Designing a nanobody against Ferp_1096

A lone phenylalanine sits among the arginines, glutamates and small hydrophobic residues of one patch on Ferp_1096, a UPF0248 protein from Archaeoglobales. That patch, mostly strand and loop, is the site our nanobody faces. All structures and binding outcomes here are computed predictions, and none has been measured.

The target sequence: MRKYSLRDLINKVIWHPELDRKKLEIRFIDRPEGVSAIRGDEIEEVGHKFVFAHVPIPYHRIVEVRYDGKVIWRKGEKVDLSRI

The starting nanobody: DVQLVESGGGLVQPGGSLRLSCAASGRTISTDTMGWFRQAPGKAREFVVAINKYGDTLDAVSLEGRFTISRDNAKNTVYLQINSLRPEDTAVYYCASRRTRYGKITSDEDAYDYWGQGTLVTVSS

Modelled complex:
Amino acid sequence: MRKYSLRDLINKVIWHPELDRKKLEIRFIDRPEGVSAIRGDEIEEVGHKFVFAHVPIPYHRIVEVRYDGKVIWRKGEKVDLSRI
Amino acid sequence: DVQLVESGGGLVQPGGSLRLSCAASGRTISTDTMGWFRQAPGKAREFVVAINKYGDTLDAVSLEGRFTISRDNAKNTVYLQINSLRPEDTAVYYCASRRTRYGKITSDEDAYDYWGQGTLVTVSS
Repeated sequence: MRKYSLRDLINKVIWHPELDRKKLEIRFIDRPEGVSAIRGDEIEEVGHKFVFAHVPIPYHRIVEVRYDGKVIWRKGEKVDLSRI
Repeated sequence: DVQLVESGGGLVQPGGSLRLSCAASGRTISTDTMGWFRQAPGKAREFVVAINKYGDTLDAVSLEGRFTISRDNAKNTVYLQINSLRPEDTAVYYCASRRTRYGKITSDEDAYDYWGQGTLVTVSS
């Protein structure tokens, strides 16, 4: 049985020839009570434990991933690559 | 280095709509991240919504999508559309700008460098 990580989801959008990384949005906790968001073209590196976009963003701080305005993953869900 | 002036506030009925404007002068804001915050009487200022240079937005989840930011770079202006107004939306609404070359959007008010004086929205009960 195949299990996919959040890293796999992000990499699919970045490398898939029919997808546009400019439509990827990652929302993450940047302070105790705040949320921040970045667009996929701000991503410089998709590492094993973090996404790098000027600063490291650990995967455990990521709360939501959207593509073209549609939520494709929320924290607590299994990653489902068929949604994109 | 930028002056922000909010306008469009006033008294509105519950269920109504209102559009606020934030005109910028002294510098072009087309590459800034622009945000709206509000402060109800006796409460801390809170994040409403923000927009980056690409047109991506981040909104406060608690506001249920009733608040929409837009920008018109030709007029050096951002807008806040407020729909389905409720008495708890009564607050002073502030426009803020964050000068940055990056597309990151944040709800952290300390990240915003320049602020307007605010415009009052009152929703009657």

Numbering runs sequentially along each chain, without an antibody scheme. At the start, the binder's CDR3 runs alongside a target strand, sharing backbone hydrogen bonds with its V35 and A37, while CDR2 forms salt bridges with the target's R27 and R39. Each variant is compared with the parent sequence, the best design so far.

What does D108N do in CDR3? The modelled interface improves, and the change is kept. The aspartate had no steady contact, whereas the asparagine rests against the target's E33. Removing a negative charge near a glutamate plausibly helps, even though binder D110 now lies near E33 and binder Y54 loses its hydrogen bond to target E42.

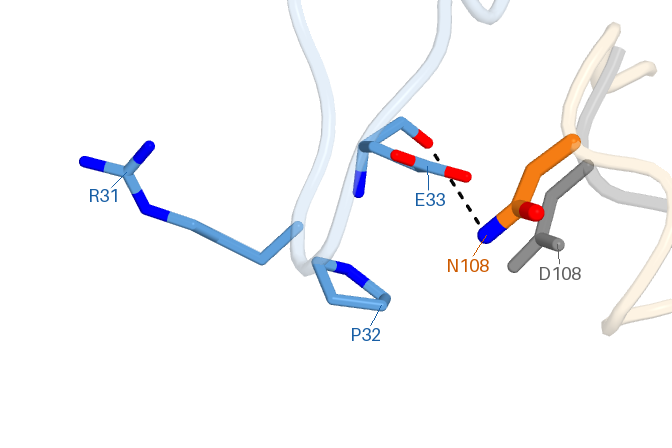
D108N near target R31, P32 and E33, with the old side chain gray, the new one orange and the target blue. These views use one predicted model apiece and draw its polar contacts as dashes; the text goes by what most predictions agree on, which may be fewer bonds.

How does Y102I/I105F fare, also in CDR3? The modelled interface deteriorates sharply, and the nanobody cannot be placed reliably. In the parent, Y102 leans on the target's H54 and I105 pairs its backbone with target A37. Either change could be responsible.

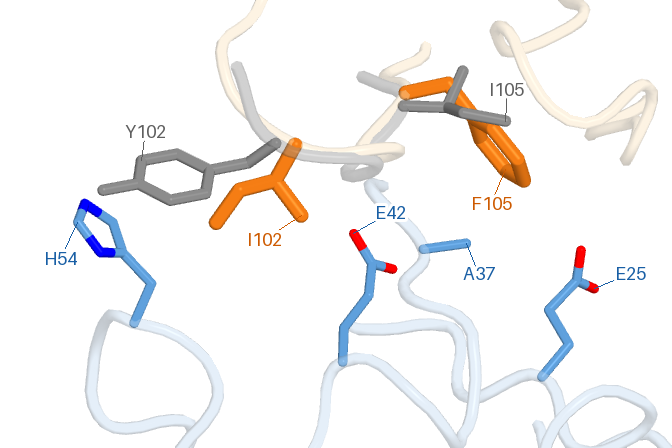
Y102I/I105F with target E25, A37, E42 and H54.

What about D56Y/S107G, spanning CDR2 and CDR3? The result is a steep deterioration, with no dependable model of the complex. The changes remove the aspartate that pairs with target R39 and the serine hydroxyl that bonds to the backbone of target V35.

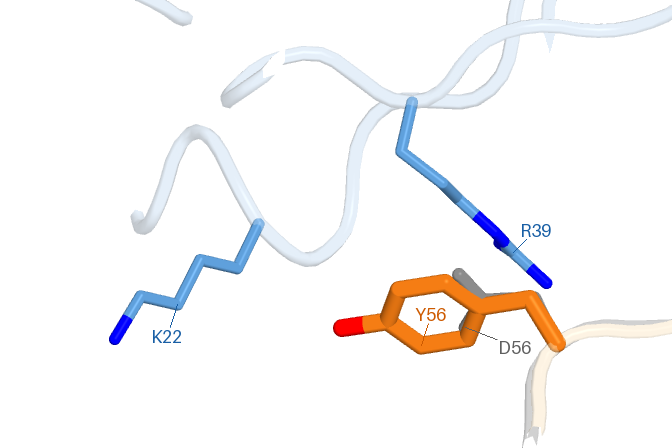
D56Y beside target K22 and R39.

What happens with R101K/Y102G/K104R in CDR3? The modelled interface deteriorates badly, leaving the binding geometry uncertain. Binder R101 had no steady contact, Y102 touched target H54, and K104 formed a salt bridge with target D30. Losing the ring is the most drastic chemistry here, but the effects cannot be separated.

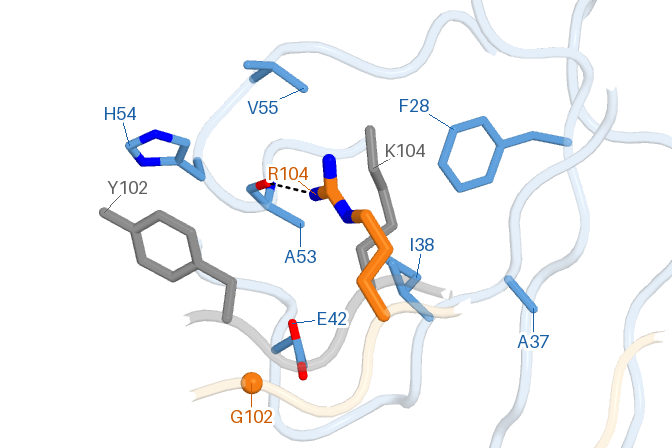
Y102G and K104R with target F28, I38, E42 and H54.

What does S107G do alone? It makes the modelled interface deteriorate. Glycine keeps the backbone pairing with target V35 but lacks serine's side-chain hydrogen bond, and binder N108 loses touch with target E33. In this parent, the hydroxyl may help steady the loop.

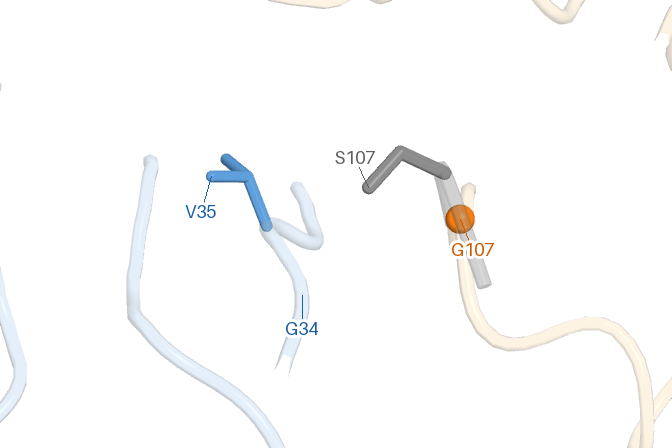
S107G beside target G34 and V35.

How does N108H compare? The modelled interface deteriorates severely, and no trustworthy arrangement emerges. The binder's asparagine lay against target E33, and a bulkier, rigid imidazole may fit poorly beside that loop.

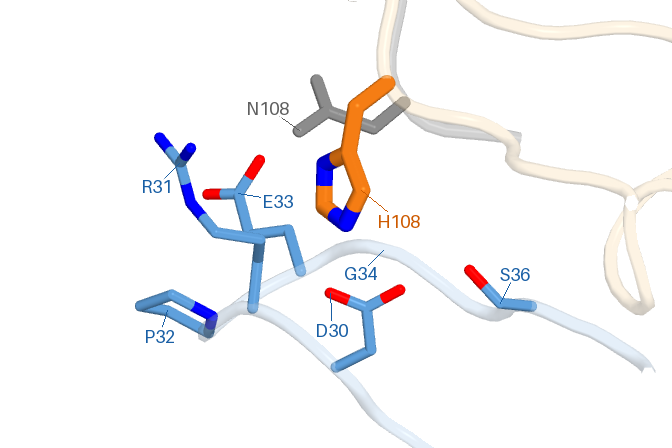
N108H beside the target loop from D30 to G34.

What comes of Y102S/I105Y? A large deterioration follows, and the model cannot settle on a placement. Serine probably cannot replace the ring against target H54, while tyrosine adds bulk where the binder's backbone meets target A37. Neither change is isolated here.

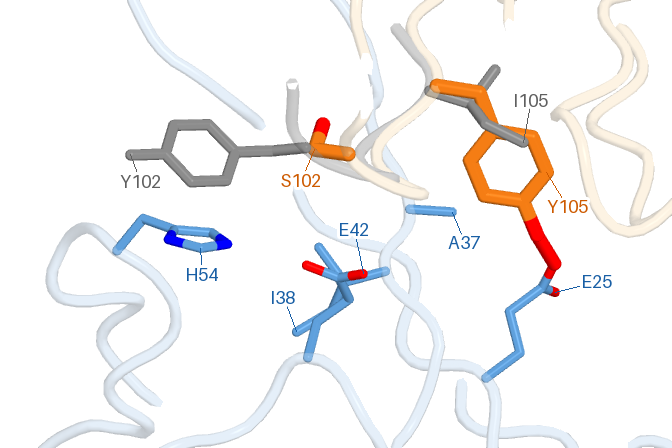
Y102S/I105Y with target E25, A37, I38 and H54.

What is the effect of K104R by itself? The modelled interface deteriorates. Arginine retains lysine's salt bridge to target D30 and its contacts with target S36 and I38, and also reaches the target's phenylalanine, F28. Binder N108 leaves target E33, but the contacts offer no clear explanation.

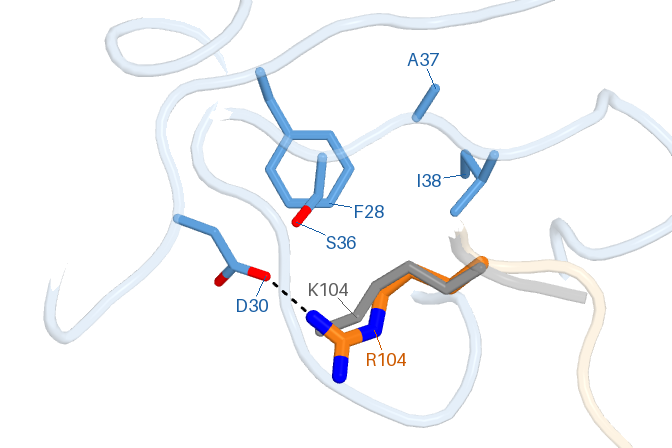
K104R among target F28, D30, S36 and I38.

And K104M at the same position? The modelled interface holds about level, so the parent stays. Methionine gives up the bridge to target D30 and nestles against target F28, S36 and I38. Binder Y54 and Y102 gain hydrogen bonds to target E42 and H54 respectively, while N108 loses target E33. A positive charge at 104 appears dispensable.

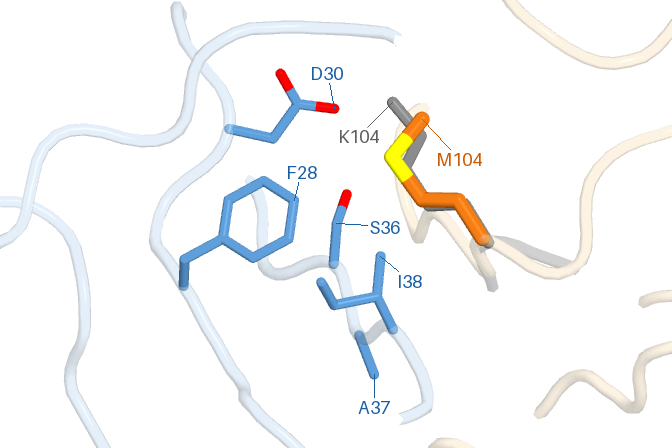
K104M among target F28, D30, S36 and I38.

What happens when D56Y/K104M/S107G are combined? The modelled interface improves, and this becomes the parent sequence. Y56 lies against target R39 in place of the salt bridge, M104 meets the hydrophobic F28 and I38 of the target, and G107 keeps the backbone pairing with target V35. Binder N108 trades target E33 for a hydrogen bond to the backbone of target R31.

Only K104M separates this variant from D56Y/S107G, which fared so poorly, yet alone it made little difference. The changes evidently depend on one another, perhaps because the loop seats differently around methionine.

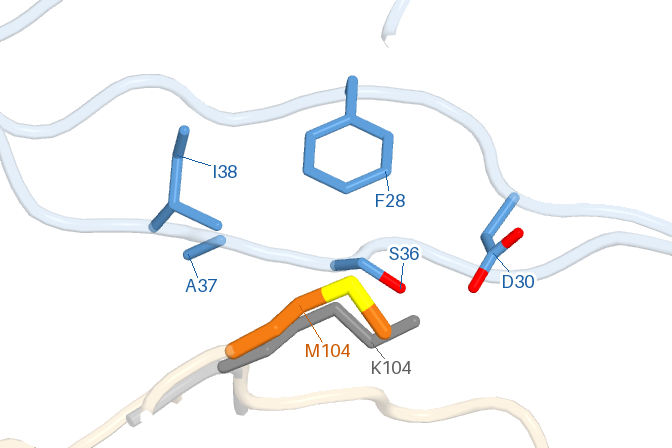
K104M in the combined variant, with target F28, D30, S36 and I38.

What does Y102A do to this parent? The modelled interface deteriorates heavily, with no credible placement of the nanobody. This time the loss of the ring against target H54 is isolated. It suggests that Y102 is an anchor, which fits the earlier variants carrying isoleucine, glycine or serine there.

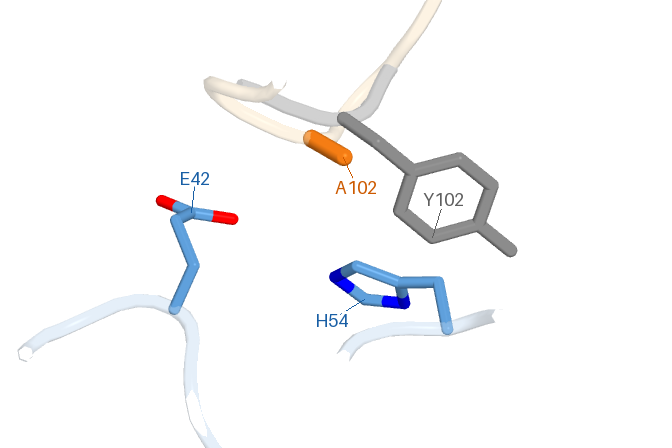
Y102A near target E42 and H54.

How does its neighbour respond to G103L? There is a large deterioration in the modelled interface. Leucine preserves the backbone hydrogen bond to target E42 and adds side-chain contact with it, while binder Y56 and M104 gain contacts too. Those gains do not explain the result, but the loop may need a backbone shape that glycine adopts more easily.

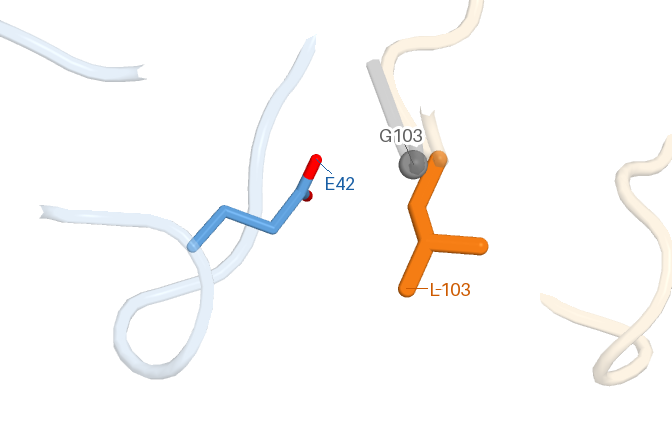
G103L beside target E42.

What about G103F/T106I/G107K, all in CDR3? The modelled interface deteriorates drastically, and its geometry becomes unreliable. Large side chains replace glycines whose backbones bond to target E42 and V35, and isoleucine removes the hydroxyl that bonds to target S36. Crowding is plausible, though no single change can be blamed.

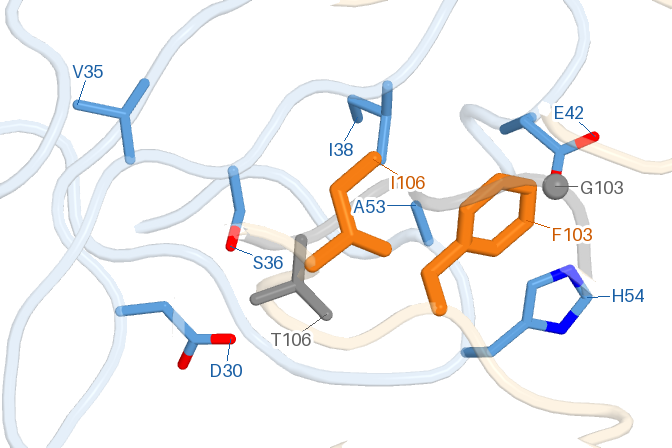
G103F and T106I, laid onto the earlier design's pose, with target V35, S36, I38 and E42.

Where does I105Y/A111R lead? The modelled interface improves, and both changes are carried forward. Y105 keeps the backbone pairing with target A37, spreads its ring across target E25, A37, I38 and R39, and hydrogen bonds to E25. Where alanine had no steady contact, R111 forms a salt bridge with target D30, the former partner of binder K104. Both suit their surroundings, so the credit belongs to the pair. The earlier variant containing I105Y had a different parent and lacked Y102.

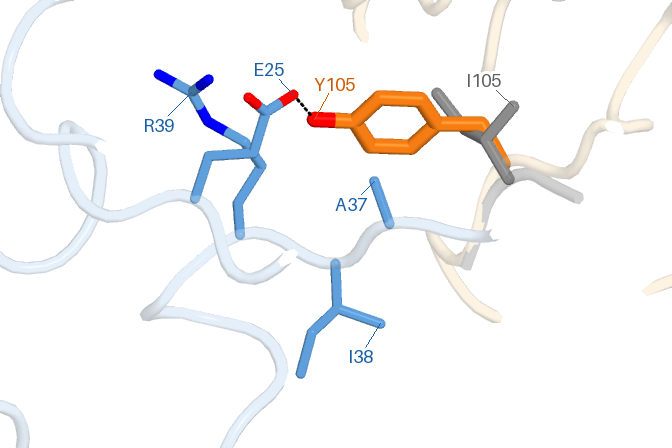
I105Y against target E25, A37, I38 and R39.

How does G103Y/Y105F/D110I turn out? The modelled interface deteriorates substantially. F105 keeps its hold on target A37 but loses target E25, I38 and R39, which Y103 now occupies. I110 rests against target P32, which the aspartate only grazed, and binder M104 loses target F28 and S36. The new ring may displace its neighbours, although the changes cannot be judged separately.

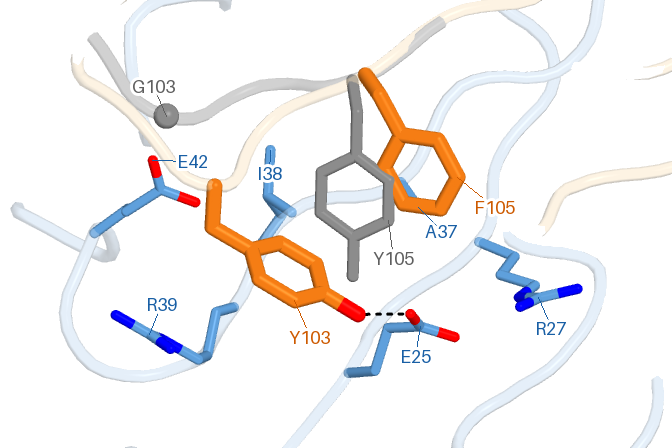
G103Y and Y105F with target E25, A37, I38, R39 and E42.

What does Y54I do in CDR2? It causes the modelled interface to deteriorate. The binder's tyrosine only brushed target E42, isoleucine makes no steady contact, and binder Y105 loses target I38. The ring at 54 may help by supporting CDR3.

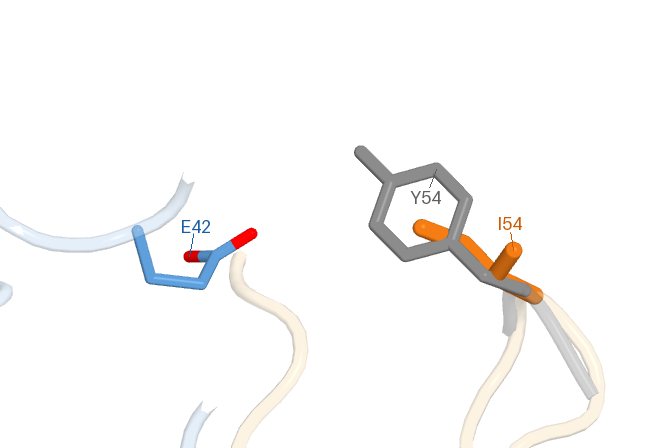
Y54I near target E42.

And T28S, in the binder's CDR1? The modelled interface improves, and the change stays. Neither threonine nor serine makes steady contact with the target, so the contacts leave this gain unexplained.

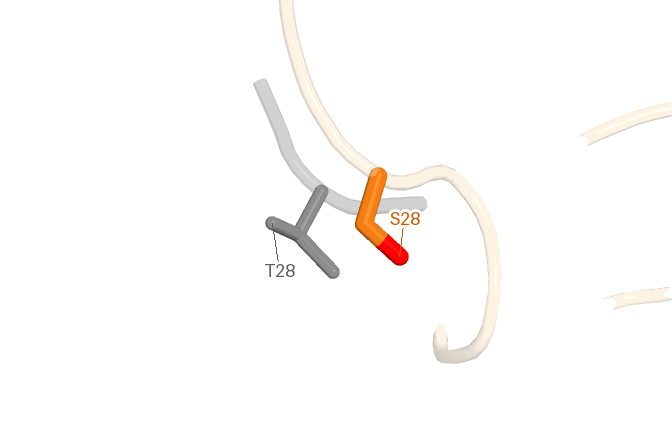
T28S, with no target residue close enough to be drawn.

The best design carries T28S/D56Y/K104M/I105Y/S107G/D108N/A111R. Its modelled interface is confidently placed and greatly improved over the start.

Its sequence: DVQLVESGGGLVQPGGSLRLSCAASGRSISTDTMGWFRQAPGKAREFVVAINKYGYTLDAVSLEGRFTISRDNAKNTVYLQINSLRPEDTAVYYCASRRTRYGMYTGNEDRYDYWGQGTLVTVSS

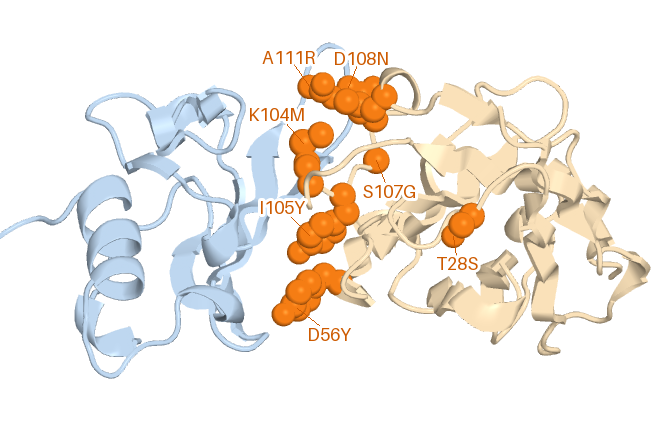
The final complex, with the target pale blue, the binder pale orange and side chains that differ from the start as orange spheres.

The predictions favor a CDR3 that pairs its backbone with target V35 and A37, using binder positions 107 and 105, with the T106 hydroxyl bonding to target S36 between them. They favor a tyrosine at 102 against target H54, then a glycine at 103 whose backbone reaches target E42. Methionine at 104 suits the hydrophobic F28 and I38 of the target, at least together with Y56 and G107. Tyrosine at 105 offers both a broad ring and a hydroxyl for target E25, and was favored jointly with arginine at 111 opposite target D30. Beside the target's D30 to E33 loop, a neutral amide at 108 does better than aspartate or histidine.

In CDR2, the favored design lays Y56 against target R39 and L58 against target R27 and S36, and retains the ring at binder position 54. The predictions argue against shrinking Y102, adding bulk at 103, putting arginine at 104, or removing the serine at 107 without accompanying changes.